# Reading a minibinder's interface with acylphosphatase

The target surface covered here is a mostly helical stretch of a fungal acylphosphatase, flanked by loops, where lysines and arginines lie among hydrophobic side chains. An 89-residue helical minibinder lays its first two helices across it. Every structure and outcome below is a computed prediction, with no lab measurement behind it.

Target sequence: MAKRLSFRVHGNVQGKSRISVLSPNQFKKKSNLQFRYYTRKKATSYGVTGWVRNTPNNKVEGEAQAEDDVLHKFMKDVESGPSHSTVDKVEKQETDVVDGETGFEVRR

Starting binder: SKEDKIEEIMYMMLVKAKGHPEIELGIVILVDIQDQIVDEKSKKKRKKLRKKLKKSAKKFVKFLKKEIKNTGSEVAKDVLKLLKKILKQ

Predicted complex (target, then binder):
Amino acid sequence: MAKRLSFRVHGNVQGKSRISVLSPNQFKKKSNLQFRYYTRKKATSYGVTGWVRNTPNNKVEGEAQAEDDVLHKFMKDVESGPSHSTVDKVEKQETDVVDGETGFEVRR
Amino acid sequence: SKEDKIEEIMYMMLVKAKGHPEIELGIVILVDIQDQIVDEKSKKKRKKLRKKLKKSAKKFVKFLKKEIKNTGSEVAKDVLKLLKKILKQ
Repeated sequence: MAKRLSFRVHGNVQGKSRISVLSPNQFKKKSNLQFRYYTRKKATSYGVTGWVRNTPNNKVEGEAQAEDDVLHKFMKDVESGPSHSTVDKVEKQETDVVDGETGFEVRR
Repeated sequence: SKEDKIEEIMYMMLVKAKGHPEIELGIVILVDIQDQIVDEKSKKKRKKLRKKLKKSAKKFVKFLKKEIKNTGSEVAKDVLKLLKKILKQ
């Protein structure tokens, strides 16, 4: 039975680098792009549909829809995040299923 | 969309450039301009920003070609191939 979650990721999703020529703002731009496409890559591998975006306050939010066991695995990957990120908390809320949704969209 | 395809290519370039700080810097300079394009509501200003993106990308092509000539960097070769796809957009 398909389930849909609205989620919001809190923490330092912009990883840390010990050796970098990037300014803090440049590192933030890199990290934001990496988190969006990490999430899409994971969603595609599981067959999860929905969307993800970075918010203006540097959080990650989205919606994800799949069978419950698949959705659980996907959400564990979101909670882990890409390399060098630190995820403190993921808020989740069940929402209405969207009929006929295909693919996983990266939004701005 | 065209902008989504460009962003995906920039992500792929960052994957290839992992551990190569100066190549990463060149990519992120382009990412910053692309962010400004996507956020810009004025058609006239977006056109100017797209010209800036192409100019900066051509400069990065020259940097990557120099890296290839000087060191034979496989990473620079991989990033250059992807960058050329952006220039064809």

Binder helix 1 faces the target's L33, R36 and Y37, while helix 2 runs from the target's V21 past K29 and K30 to R108. Replacements are always in the binder. Each mutant is built from and compared with the running best, initially the starting binder.

## E7→N / V28→Q

Would I regret ordering this pair? Probably, since predicted binding falls sharply. Binder E7, in helix 1, forms salt bridges with the target's R36 and R108, and V28, in helix 2, rests against target L22, Q26 and K30. The amides remove a charge and a compact hydrophobic group. No reliable pose emerges, and either could be responsible.

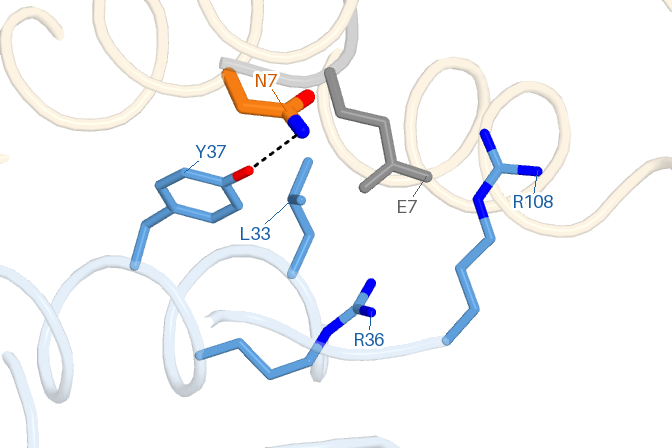
E7→N near target L33, R36, Y37 and R108, with the old side chain gray, the new one orange and target residues blue. In every panel, a dashed line is a polar contact in that particular model; the description keeps to bonds found in a majority of the models.

## E24→R / V28→T

Does this pair leave binding unchanged? No, predicted binding drops steeply, and the placement becomes uncertain. In helix 2, arginine puts a positive charge where E24 pairs with the target's K30, which may cause repulsion. Threonine keeps valine's shape but adds polarity.

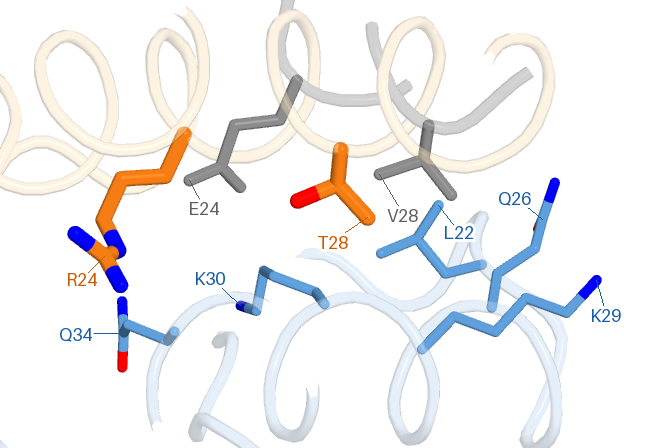
V28→T and E24→R near target L22, Q26 and K30.

## Y11→I / D32→N

How would binding shift with these replacements? It would likely weaken greatly, and the model settles on no pose. Binder Y11, in helix 1, lies against the target's L33, Q34 and Y37, while D32, in helix 2, bridges to target K29. Losing the broad ring, the charge or both could explain it.

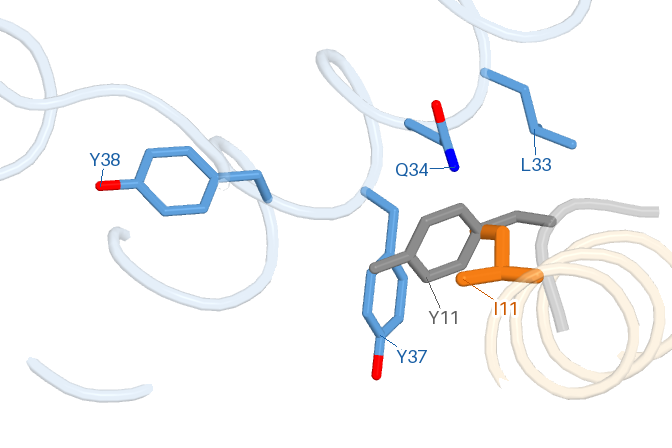
Y11→I near target L33, Q34 and Y37.

## E7→D / Y11→N / R46→K / S56→A

Would I regret ordering this set? Probably, as predicted binding worsens. Binder D7 keeps its salt bridges but trades the target's Y37 for L33, and N11 loses target Q34. Positions 46 and 56, in helix 3, make no lasting contact. Reduced coverage by helix 1 is a plausible cause.

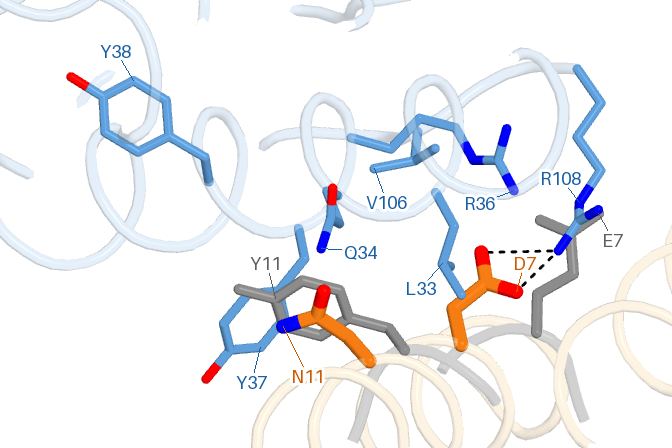
E7→D and Y11→N near target L33, R36, Y37 and R108.

## E3→D / D4→E

Does this swap leave binding unchanged? No, predicted binding goes up. Early in helix 1, D4 only grazes the target's Y37, whereas the longer E4 forms a salt bridge with target R40. Binder E7 also gains target L33, while position 3 stays clear. The extra reach may be what helps, and both replacements enter the running best.

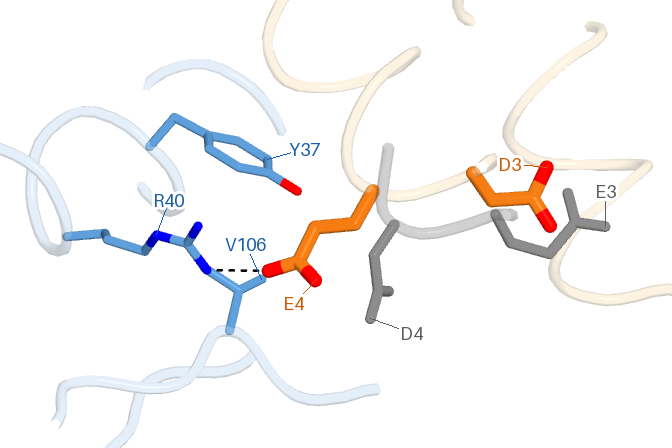
D4→E and E3→D near target Y37 and R40.

## V28→H / D35→Q

How would binding respond to this pair? It would likely weaken severely, with no dependable pose. Histidine puts a polar ring into valine's spot beside the target's Q26 and K30. Farther along helix 2, glutamine removes the charge that pairs D35 with target K29. Both are plausible costs.

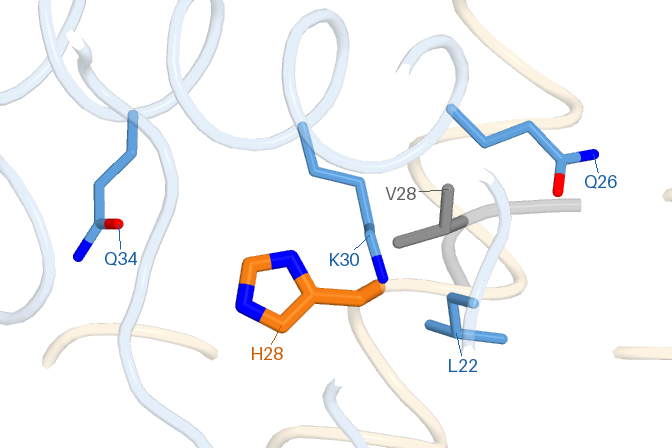
V28→H near target L22, Q26 and K30.

## Y11→W / V28→W

Would I regret ordering these tryptophans? Very likely, because predicted binding is far poorer. Binder Y11 now touches the target's Q34, Y37 and Y38, and V28 sits against target L22, Q26 and K30. Larger rings might crowd either site, but without a trustworthy pose that remains a guess.

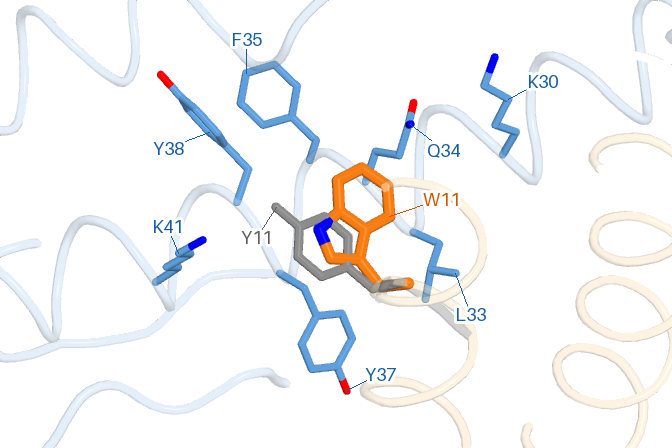
Y11→W, with the mutant laid onto the earlier design's pose, near target L33, Q34, Y37 and Y38.

## E7→H / P21→S

Do these replacements leave binding as it is? No, predicted binding declines heavily. Binder H7 still touches the target's L33 and Y37 but loses the bridges to R36 and R108 and a hydrogen bond to Y37. In helix 2, S21 keeps target V21 and hydrogen-bonds to the backbone of target I19, though it lacks proline's rigidity. The contacts don't settle which matters more.

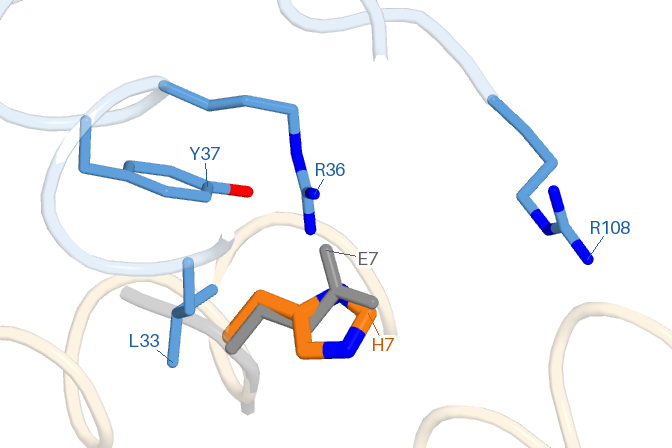
E7→H near target L33, R36, Y37 and R108.

## K18→R / E24→L

How would binding shift here? It would probably stay about the same. Binder L24 gives up the salt bridge to the target's K30 but nestles against K30 and I19, so hydrophobic contact may compensate. Loop position 18 only brushes target S83 and H84 either way. Neither replacement is kept.

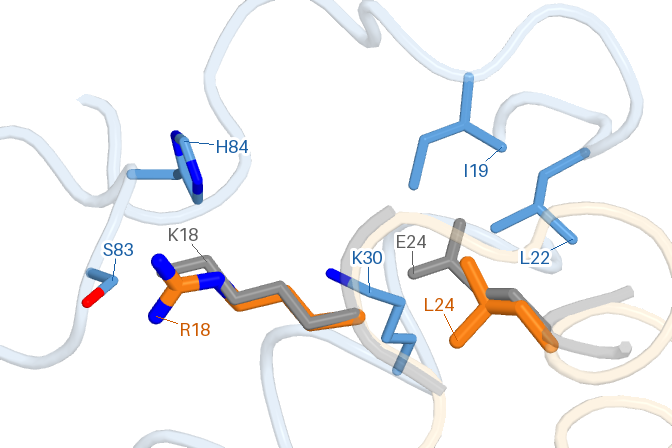
E24→L and K18→R near target I19, K30, S83 and H84.

## E4→A / E24→A

Would I regret ordering these alanines? Probably, since predicted binding is much weaker. Binder A4 loses the bridge to the target's R40, making only a backbone hydrogen bond to target Y37, and A24 loses target K30. Unlike leucine, alanine seems too short to offer anything in return.

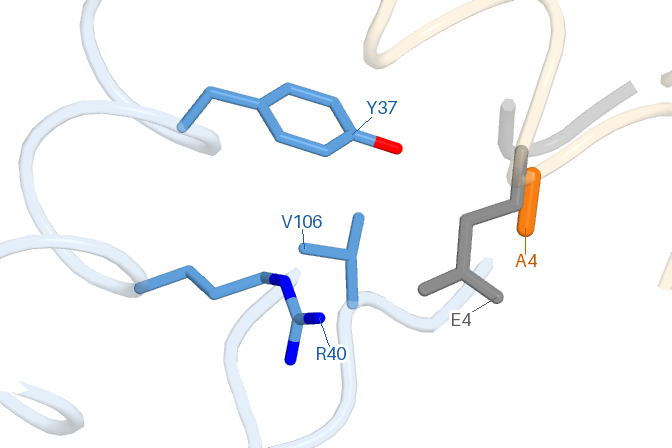
E4→A near target Y37 and R40.

## E8→Q / M10→Q / L25→Q / D32→A

Does this set leave binding unchanged? No, predicted binding goes down. The glutamines keep their predecessors' neighbours on the target: Y37 for position 8, L33 faintly for 10, and V21 and L22 for 25. Binder A32 still touches target K29 but cannot form a salt bridge, the most visible suspect.

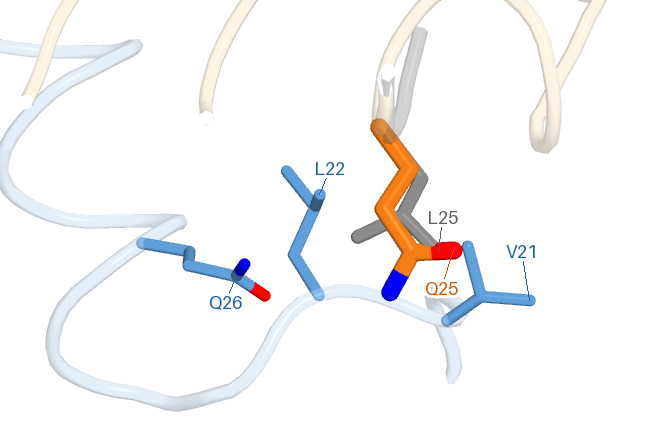
L25→Q near target V21, L22 and Q26.

## L25→K / Q34→D

How would binding move with this helix 2 pair? It would probably strengthen. Binder K25 retains the target's V21 and L22, presumably through its long hydrocarbon stem. Binder Q34 has no lasting partner, but D34 bridges to target R108, which binder E7 now also leans against. The new charge pair is the likelier contributor, and both replacements join the running best.

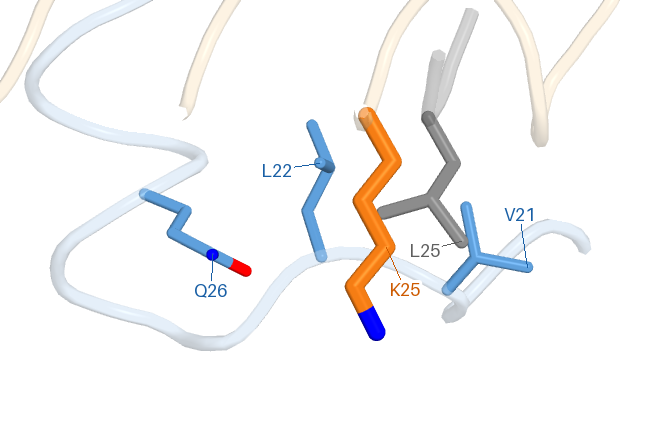
L25→K near target V21, L22 and Q26.

## K5→Y / M10→W

Would I regret ordering these helix 1 aromatics? Probably, as predicted binding slips. Binder W10 presses on the target's L33, which methionine only skims, and Y5 finds no steady partner. Despite gains elsewhere, binder E7 loses target Y37 and R108, suggesting that the added bulk shifts the helix.

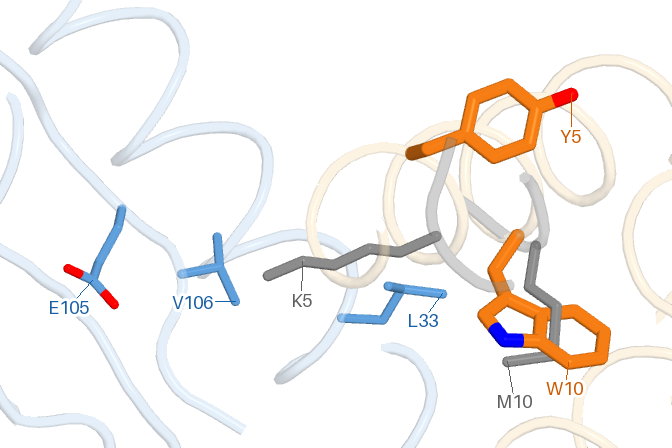
M10→W and K5→Y near target L33, E105 and V106.

## E7→D / E74→K

Does this pair leave binding unchanged? Yes, roughly, by prediction. Binder D7 keeps the bridge to the target's R36, but both it and D35 lose their bridges to target R108. A new one between binder K5 and target E105 may offset that. Position 74, in helix 4, makes no steady contact, and the running best stands.

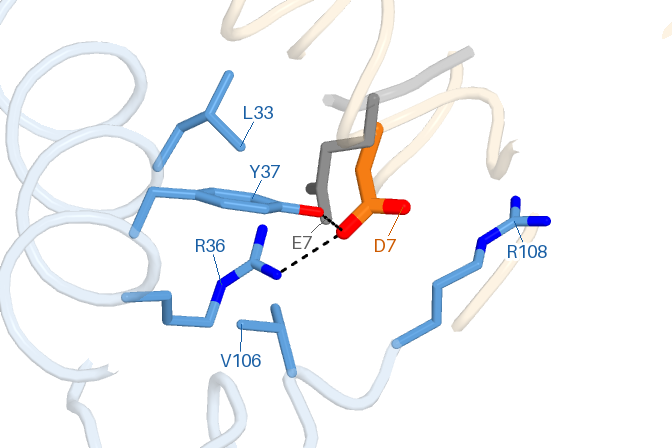
E7→D near target R36, Y37 and R108.

## V28→I / D34→F

How would binding shift with these hydrophobic replacements? It would likely weaken greatly. Binder I28 keeps the target's Q26 and K30 but loses L22. Uncharged F34 gives up target R108 and finds no substitute, and binder E8 loses a bridge to target R40. The lost charge pairs may explain part of the drop.

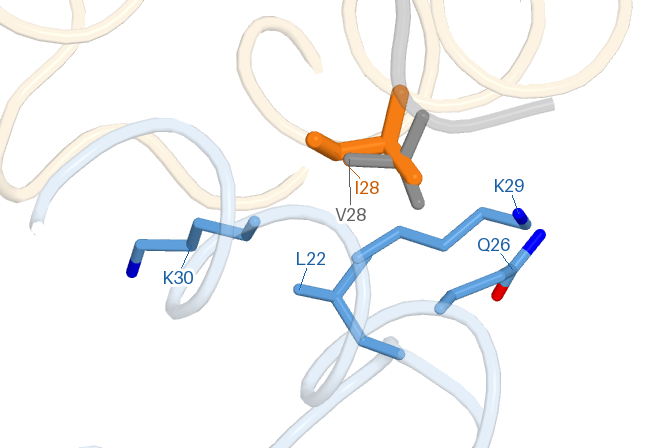
V28→I near target L22, Q26 and K30.

## D34→Y / D35→E

Would I regret ordering this mutant? Very likely, with predicted binding far worse. Binder Y34 loses the target's R108, while the longer E35 abandons target K29 and R108 for R36. The binder's E8 again loses target R40. Short acids seem better placed at this end of helix 2.

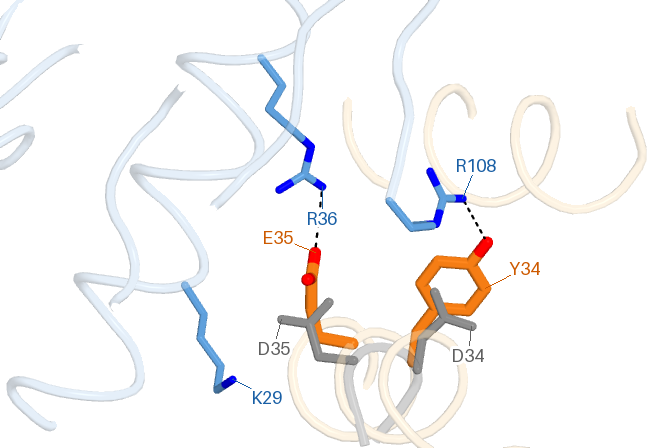
D35→E and D34→Y near target K29, R36 and R108.

## E7→D / E8→I / Y11→S / D35→E

Do these replacements leave binding unchanged? No, predicted binding falls a long way. Binder D7 and I8 both lose the target's Y37, and I8 touches target R40 without a salt bridge. Little S11 keeps only target Y37, and E35 trades target R108 for R36. Since an earlier mutant tolerates D7, the other replacements look more suspect.

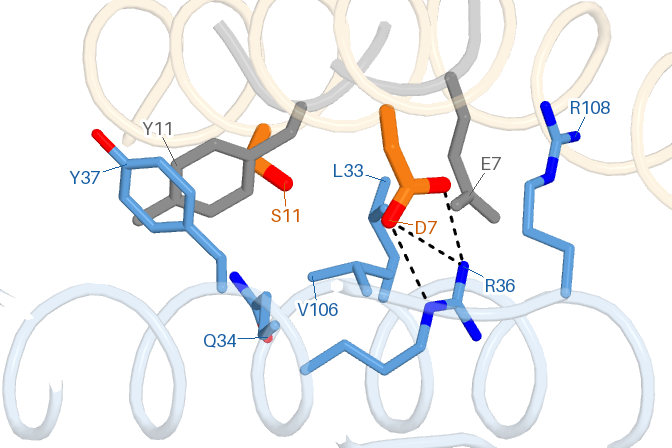
E7→D and Y11→S near target L33, Y37 and R108.

## E7→I / M10→L / K18→E / F63→L

How would binding shift with this set? It would probably strengthen. Binder I7 forfeits its salt bridges and the target's Y37 but stays against target L33 and R108. Binder L10 only skims L33, and E18 and L63 (helix 3) make no steady contact.

Elsewhere, binder I6 gains target R108, L14 gains target L33, and D35 exchanges its R108 bridge for a hydrogen bond to target N54. Better hydrophobic packing may outweigh the lost charge, which isoleucine could supply better than asparagine or histidine, though no replacement is isolated. All four are kept.

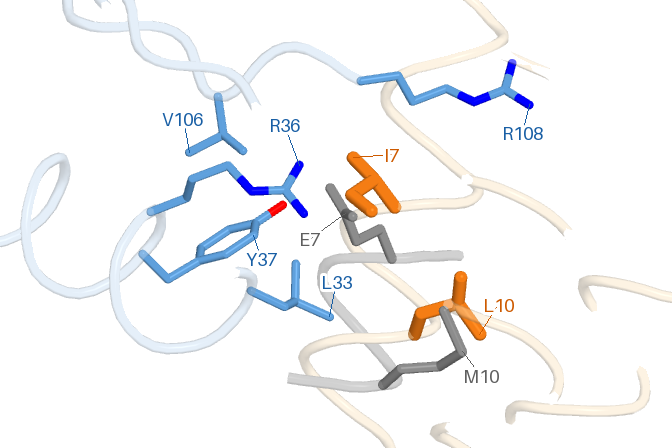
E7→I and M10→L near target L33, R36 and R108.

## The resulting binder

This last mutant is the overall best, with a confidently modelled interface and predicted binding far above the start. It carries E3→D / D4→E / E7→I / M10→L / K18→E / L25→K / Q34→D / F63→L.

Final binder: SKDEKIIEILYMMLVKAEGHPEIEKGIVILVDIDDQIVDEKSKKKRKKLRKKLKKSAKKFVKLLKKEIKNTGSEVAKDVLKLLKKILKQ

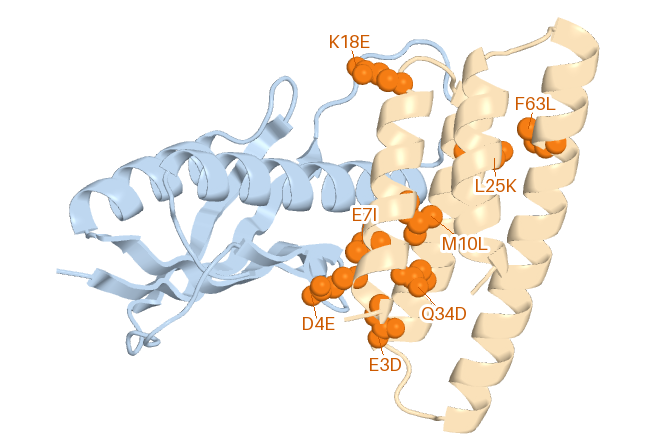
The whole final complex, with the target pale blue, the binder pale orange and side chains that differ from the start as orange spheres.

## What this target wants

The predictions favor a hydrophobic core around the target's L33, supplied by binder I7, Y11, L14 and V31, with Y11 also covering target Y37. They favor keeping V28 against target Q26 and K30, and P21 and a long side chain at 25 beside target V21.

Around that core they favor short acids: binder D32 and D35 for the target's K29, and D34 for R108. Binder position 24 can meet target K30 with glutamate or, apparently, leucine. Glutamate at 4 accompanies a gain, although its bridge to target R40 is not among the final contacts.

The predictions argue against replacing binder Y11 or V28, putting aromatics at 34, lengthening D35 or neutralizing D32. Every mutant combines replacements, so each of these preferences is an inference.